Client: The target is a bacterial CENP-V/GFA domain-containing protein: MKLEGGCYCGNVRYVAEGDPAMKAQCHCRECQYITGGSPNMFMLMPSSGFRYTKGEPKQFSRSDLDNPVTREFCPNCGTHLLTRRPGLPPVIIKIGTLDDPAQFGEPQMAIFTVDKQSFHQIPQGVPAFERLPPRA

The starting nanobody is: QVQLQESGGGSVQAGGSLRLSCVASGSISSIRFTDWYRQAPGKQRELVAGIFKDGEISYGDFVKGRFTISRDNAKNTVYLQMDSLKPEDTAVYYCAAFVVTSSGRGTFYWGHGTQVTVSS

Co-folded model of the target and the binder:
Amino acid sequence: MKLEGGCYCGNVRYVAEGDPAMKAQCHCRECQYITGGSPNMFMLMPSSGFRYTKGEPKQFSRSDLDNPVTREFCPNCGTHLLTRRPGLPPVIIKIGTLDDPAQFGEPQMAIFTVDKQSFHQIPQGVPAFERLPPRA
Amino acid sequence: QVQLQESGGGSVQAGGSLRLSCVASGSISSIRFTDWYRQAPGKQRELVAGIFKDGEISYGDFVKGRFTISRDNAKNTVYLQMDSLKPEDTAVYYCAAFVVTSSGRGTFYWGHGTQVTVSS
């Protein structure tokens, strides 16, 4: 699959090619800060198929956490494009940055529902887990 | 739909090596990635290593080059080579596979675990 996307102002653009390893919605508090209160809809895309095609993002990592994720966003409009997790090669694409968000389809699972707010929704039939899926 | 069986655990002295195997059976074409986790008594389960369907590999923070994940697609087996073992590596090691069904829903299947004990 080929994804194209970028920030709201158009200054930062990317392409991501390959099959997504996971499509999910995350309810964790950190994601809520990034999305403005909604769950984070994301795709894990192969890093080998990812490149920025226009502009450069700004990066942010919390200095107060052990092994923090790196968040990449447009320095002009603030749009969060993706997250990089240390030791995890796939990039974590924020679905709202896709030119065609319909390519996301539906989440395969909902995670970190321990932090779920009453105004969040989980689609019917989507498996939900308090954190990462527990052993059955 | 997917069954996972770990093997290769055992006891070894510090500095030694072990090779764990995870054999998958059932609807294995549905597997998107396979992980090794470990859990020591009284500790939370933590990621050791993972291998994605396309061959990309992830490692947990503590691994620092001592462990290597690999895969033999002909045998439906994912391996964890563990070198330079330390007593703190003592844990039950679990294989887990992330599966997406034909309905587009995701789930994890887990093996029963294999004990690794590293004596000083």

Where do they meet?

Consultant: On a loop-rich face of the target that includes Ala21 and Met22, Leu88 to Pro90, Glu106 to Met109, and stretches around Val126 and Pro133. All three nanobody CDR loops take part, with some framework. Numbering runs sequentially along each chain, without an antibody scheme. Every structure and binding outcome here comes from a model, and none from measurement.

Client: What does F108Y do, in the binder's CDR3?

Consultant: Computed binding goes down. Phe108 rests against target Met109 and Pro133, whereas the tyrosine variant has no reliable placement. The added hydroxyl may suit that nonpolar patch poorly.

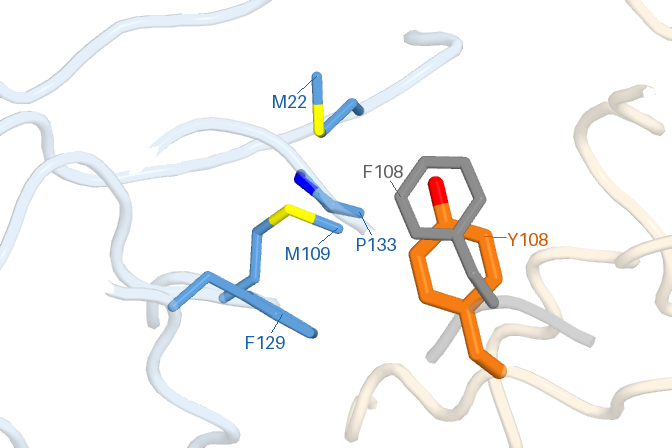
F108Y near target Met109 and Pro133, with the old side chain gray, the new one orange and target residues blue. Throughout, dashed lines are the polar contacts of just the one model drawn; the text goes by what most predictions agree on, which may be fewer bonds.

Client: And R105Y, in the same loop?

Consultant: This variant is expected to be a weaker binder. Arg105 forms a salt bridge with target Glu106, hydrogen bonds to the Gln124 and Gly125 backbone, and lies against Gly125 and Val126. The tyrosine's position is uncertain, but losing the charge is a plausible cause.

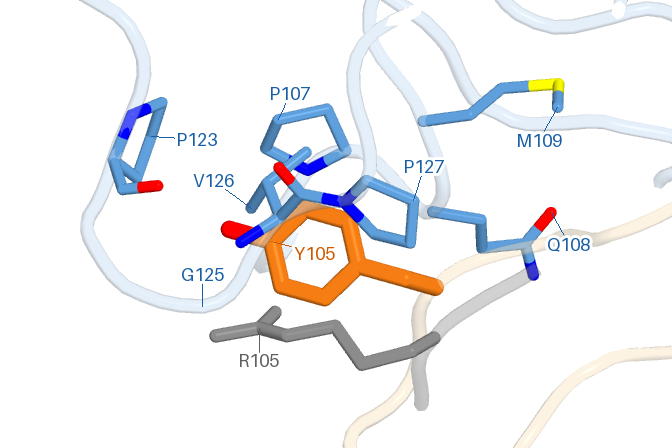
R105Y laid onto the earlier design's pose, near target Gly125, Val126 and Pro127.

Client: What about S58G, in CDR2?

Consultant: The modelled interface improves, so this becomes the best design so far. Ser58 leans on target Leu88, while glycine only grazes Gly87 and Pro89. Binder Tyr59 loses its backbone hydrogen bond to target Gly87, but binder Glu56 gains one to the backbone of target Ser48. Removing the side chain may let the loop settle differently.

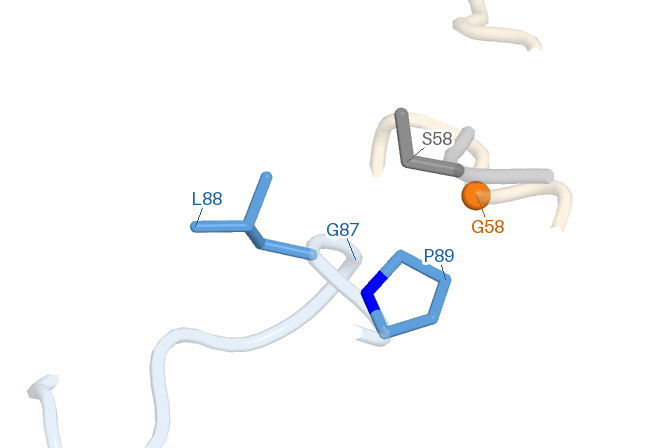
S58G beside target Gly87, Leu88 and Pro89.

Client: How does G106H fare, in CDR3?

Consultant: Computed binding goes down sharply. Binder Gly106 makes a backbone-to-backbone hydrogen bond with target Gln108, and with histidine the model finds no convincing arrangement. Such a close approach may leave no room for a ring.

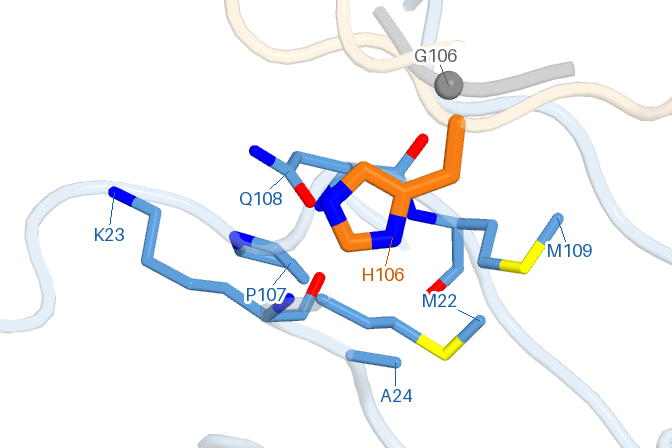
G106H laid onto the earlier design's pose, near target Pro107, Gln108 and Met109.

Client: What happens with G58Y?

Consultant: The modelled interface deteriorates. Glycine's light touch on target Gly87 and Pro89 gives way to an uncertain pose. Since glycine outperforms both serine and tyrosine, space here is probably tight.

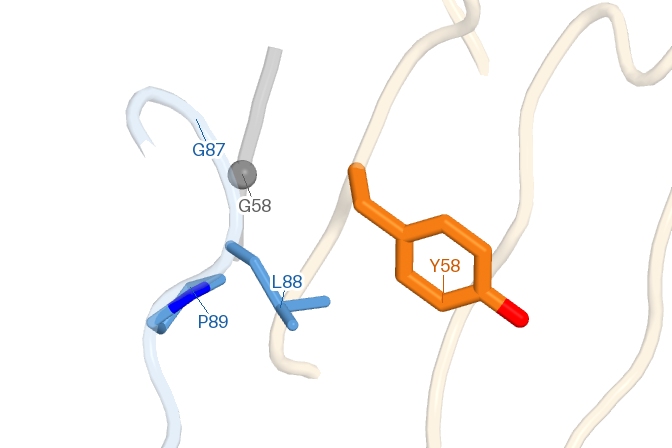
G58Y beside target Gly87, Leu88 and Pro89.

Client: And V99A, in CDR3?

Consultant: It is expected to be a stronger binder, and is carried forward alongside S58G. Neither valine nor alanine keeps steady contact with the target, so contacts do not explain the gain. An effect on loop shape is possible.

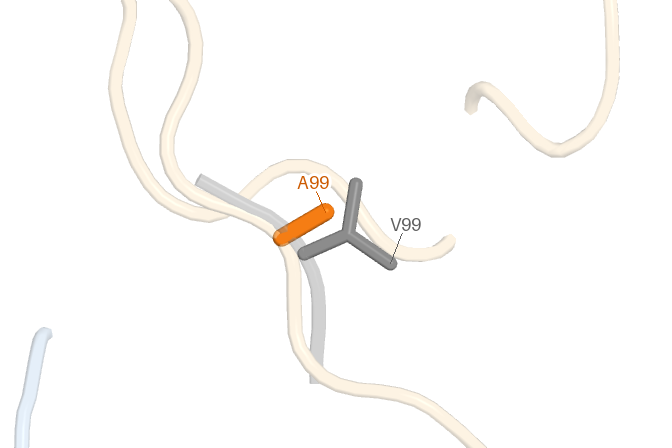
V99A, with no target residue close enough to be drawn.

Client: What about I57L, in CDR2?

Consultant: Computed binding stays about level, and the mutation is not kept. Both isomers just brush target Pro89. Binder Arg32 loses its hydrogen bond to the backbone of target Pro20, at no apparent cost.

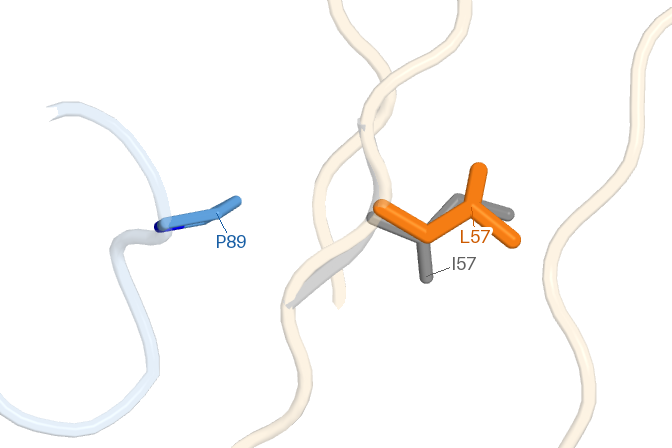
I57L beside target Pro89.

Client: What does R105Y do with S58G and V99A in place?

Consultant: Computed binding goes down. Like arginine, tyrosine lies along target Gly125, Val126 and Pro127 and bonds to the Gly125 backbone. It lacks the Glu106 salt bridge and the Gln124 hydrogen bond, which probably accounts for the drop.

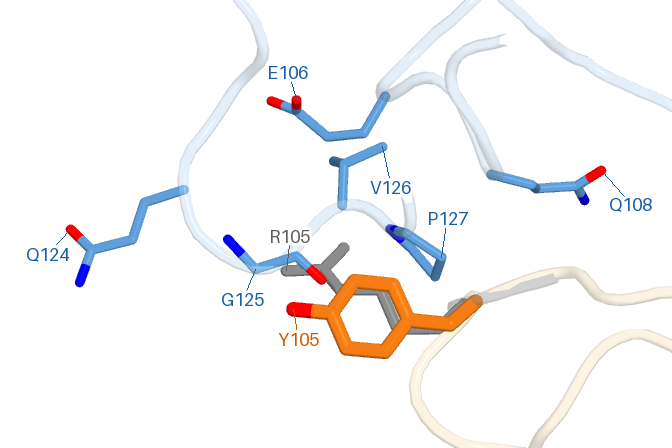
R105Y near target Glu106 and Gln124 to Pro127.

Client: And R32H, in CDR1?

Consultant: The modelled interface is essentially unchanged, so arginine stays. Both residues sit against target Ala21. Arginine hydrogen bonds to the backbone of target Pro20 and histidine to that of Ala21, apparently a fair exchange.

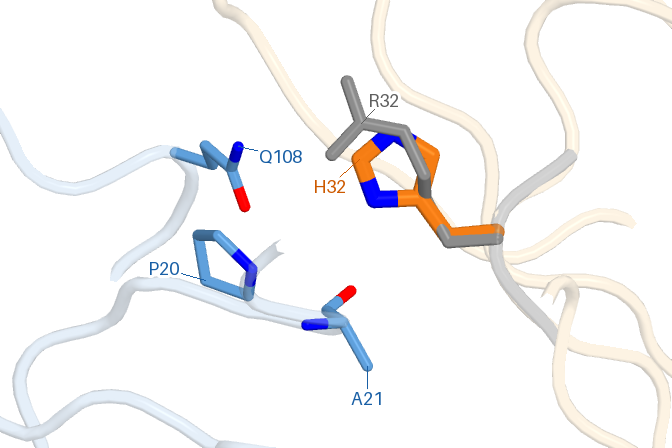
R32H near target Pro20 and Ala21.

Client: How about R32I?

Consultant: That variant is expected to be a much weaker binder, and it has no dependable pose. Unlike arginine and histidine, isoleucine's branched, nonpolar side chain cannot hydrogen bond to the target backbone at Pro20 or Ala21. Its shape may matter too, since arginine's bond can lapse harmlessly.

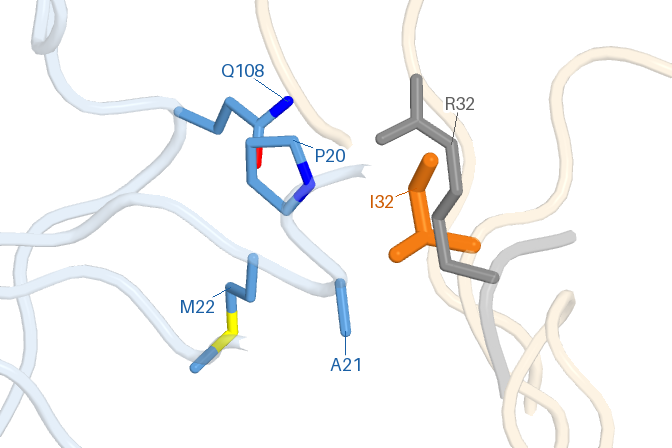
R32I near target Pro20, Ala21 and Met22.

Client: What does R105L do?

Consultant: The modelled interface deteriorates. Leucine still covers target Gly125, Val126 and Pro127, but the salt bridge and both backbone hydrogen bonds disappear. Binder Arg32 also comes off target Ala21. As with tyrosine, packing seems a poor substitute for arginine's polar contacts.

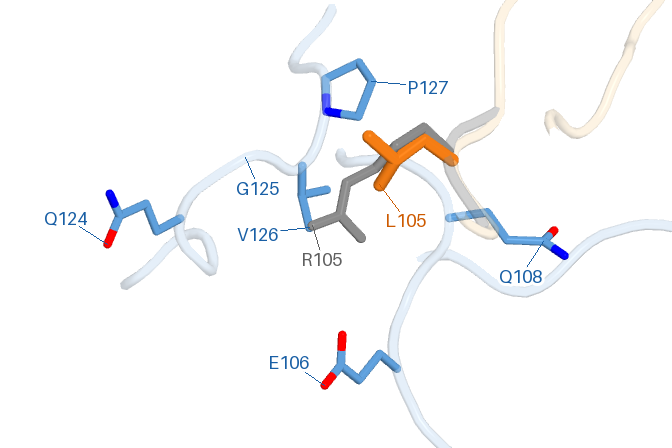
R105L near target Glu106 and Gln124 to Pro127.

Client: And F98W, in CDR3?

Consultant: Computed binding goes down. Tryptophan keeps phenylalanine's contacts with target Met22 and Met109, touches Gln108 and hydrogen bonds to the Ala21 backbone. However, binder Arg105 loses its salt bridge and its contact with target Pro127, and binder Gly106 loses its backbone bond to target Gln108. The larger ring may push the rest of the loop out of place.

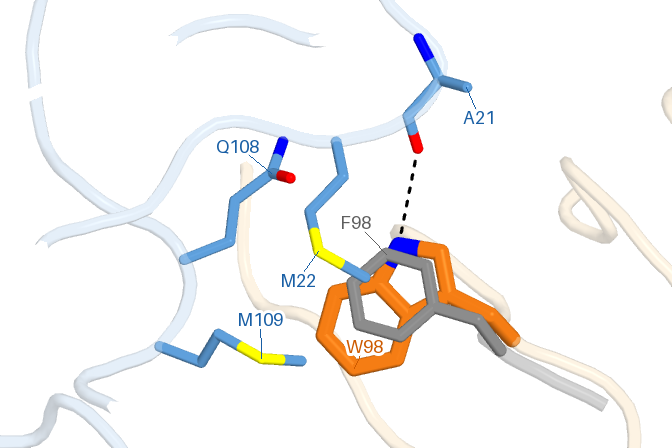
F98W among target Ala21, Met22, Gln108 and Met109.

Client: What about F98Y?

Consultant: Computed binding goes up, and this mutation joins S58G and V99A in the best design so far. Tyrosine stays against both target methionines and adds a hydrogen bond to target Gln108. Binder Trp110 gains a bond to the backbone of target Pro134, while binder Arg32 loses its bond to Pro20. The hydroxyl seems to reach a polar partner without tryptophan's bulk.

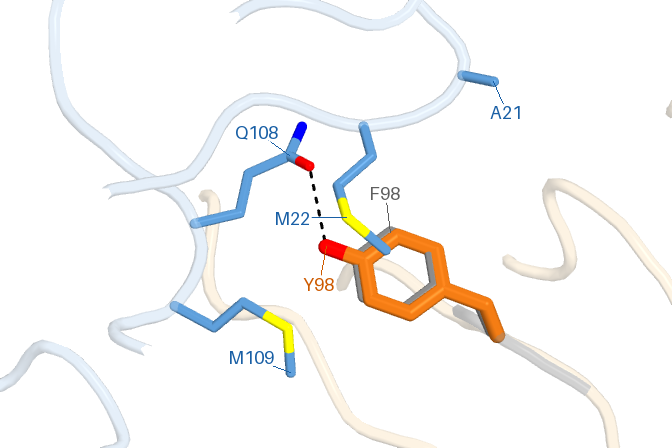
F98Y among target Ala21, Met22, Gln108 and Met109.

Client: How does F33L fare, in CDR1?

Consultant: The modelled interface deteriorates badly. Phe33 presses on target Met22, but leucine makes no lasting contact. Binder Phe52 also loses touch with target Pro89, binder Phe108 with Met22, and binder Glu56 loses its bond to Ser48. Binder Asp61 gains only a contact with target Asn67. The aromatic ring probably helps seat the surrounding loops.

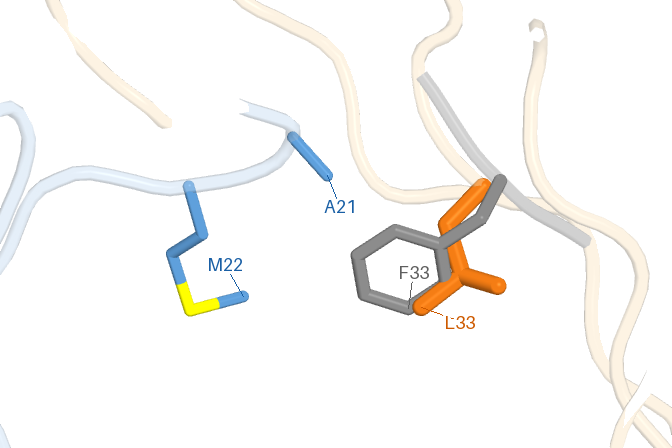
F33L near target Ala21 and Met22.

Client: And R105Y with Tyr98 in place?

Consultant: It is expected to be a far weaker binder. Tyrosine retains the packing along target Gly125, Val126 and Pro127, but none of arginine's polar links to Glu106, Gln124 or Gly125. Again, those links appear to be what matters.

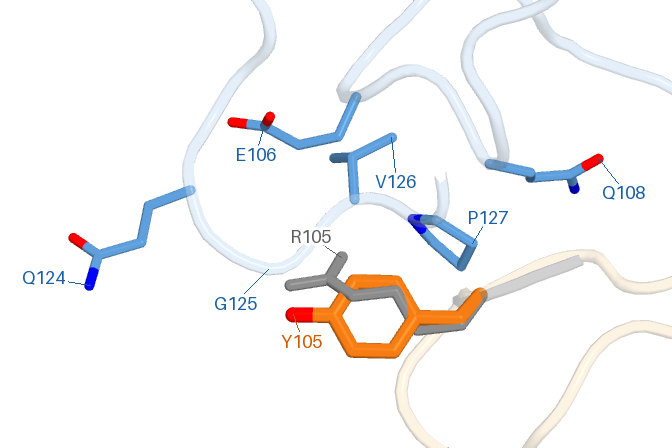
R105Y near target Glu106 and Gln124 to Pro127.

Client: What about I57L on this background?

Consultant: Computed binding goes down steeply. Either residue still only skims target Pro89, so local contacts offer no explanation. Farther away, binder Tyr37 loses contact with target Pro133 and binder Phe108 with Leu132, while binder Trp110 trades its hydrogen bond to Pro134 for simple packing. A mutation that is neutral in one design can be costly in another.

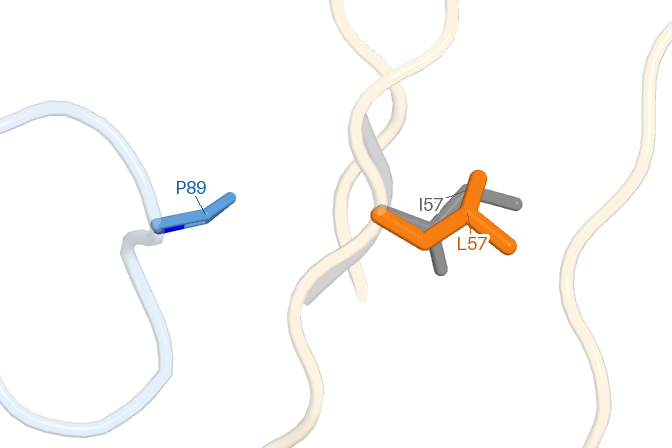
I57L beside target Pro89.

Client: And V100N, in CDR3?

Consultant: The modelled interface deteriorates severely. Val100 sits against target Gln108, and the asparagine variant cannot be placed with confidence. Valine may supply a nonpolar contact or a loop shape that asparagine does not.

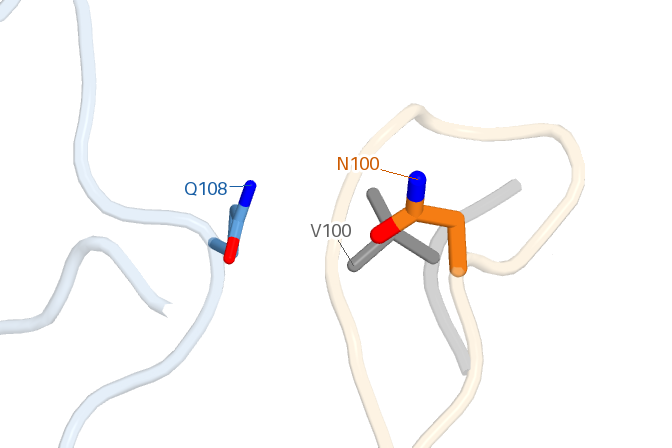
V100N laid onto the earlier design's pose, beside target Gln108.

Client: Which design comes out best overall?

Consultant: The one carrying S58G, V99A and F98Y. It is expected to be a much stronger binder than the start, and its interface is predicted with confidence. Its sequence is: QVQLQESGGGSVQAGGSLRLSCVASGSISSIRFTDWYRQAPGKQRELVAGIFKDGEIGYGDFVKGRFTISRDNAKNTVYLQMDSLKPEDTAVYYCAAYAVTSSGRGTFYWGHGTQVTVSS

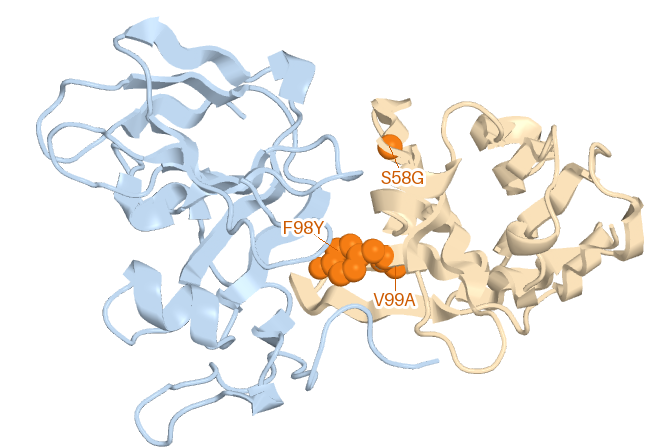
The whole final complex, with the target pale blue, the binder pale orange and side chains that differ from the start as orange spheres.

Client: So what does this target want from a binder?

Consultant: The predictions favor aromatic rings around target Met22 and Met109: phenylalanine at binder positions 33 and 108, and tyrosine at 98, which also reaches target Gln108. Beside that glutamine, they favor binder Val100 and Gly106. Position 105 does best with arginine, pairing with target Glu106 and the nearby backbone. Position 32 accepts arginine or histidine, and small residues are preferred at 58 and 99.

Other modelled contacts are untested by mutation. Binder Phe52 and Glu56 lie against target Pro89, with Glu56 also bonding to Ser47 and Ser48. Framework Tyr37, Arg45 and Trp110 engage the target around Pro133 and Pro134.

The predictions argue against extra bulk at binder positions 58, 98 and 106, tyrosine or leucine at 105, tyrosine at 108, isoleucine at 32, leucine at 33 and asparagine at 100. They also favor keeping Ile57, at least once Tyr98 is present.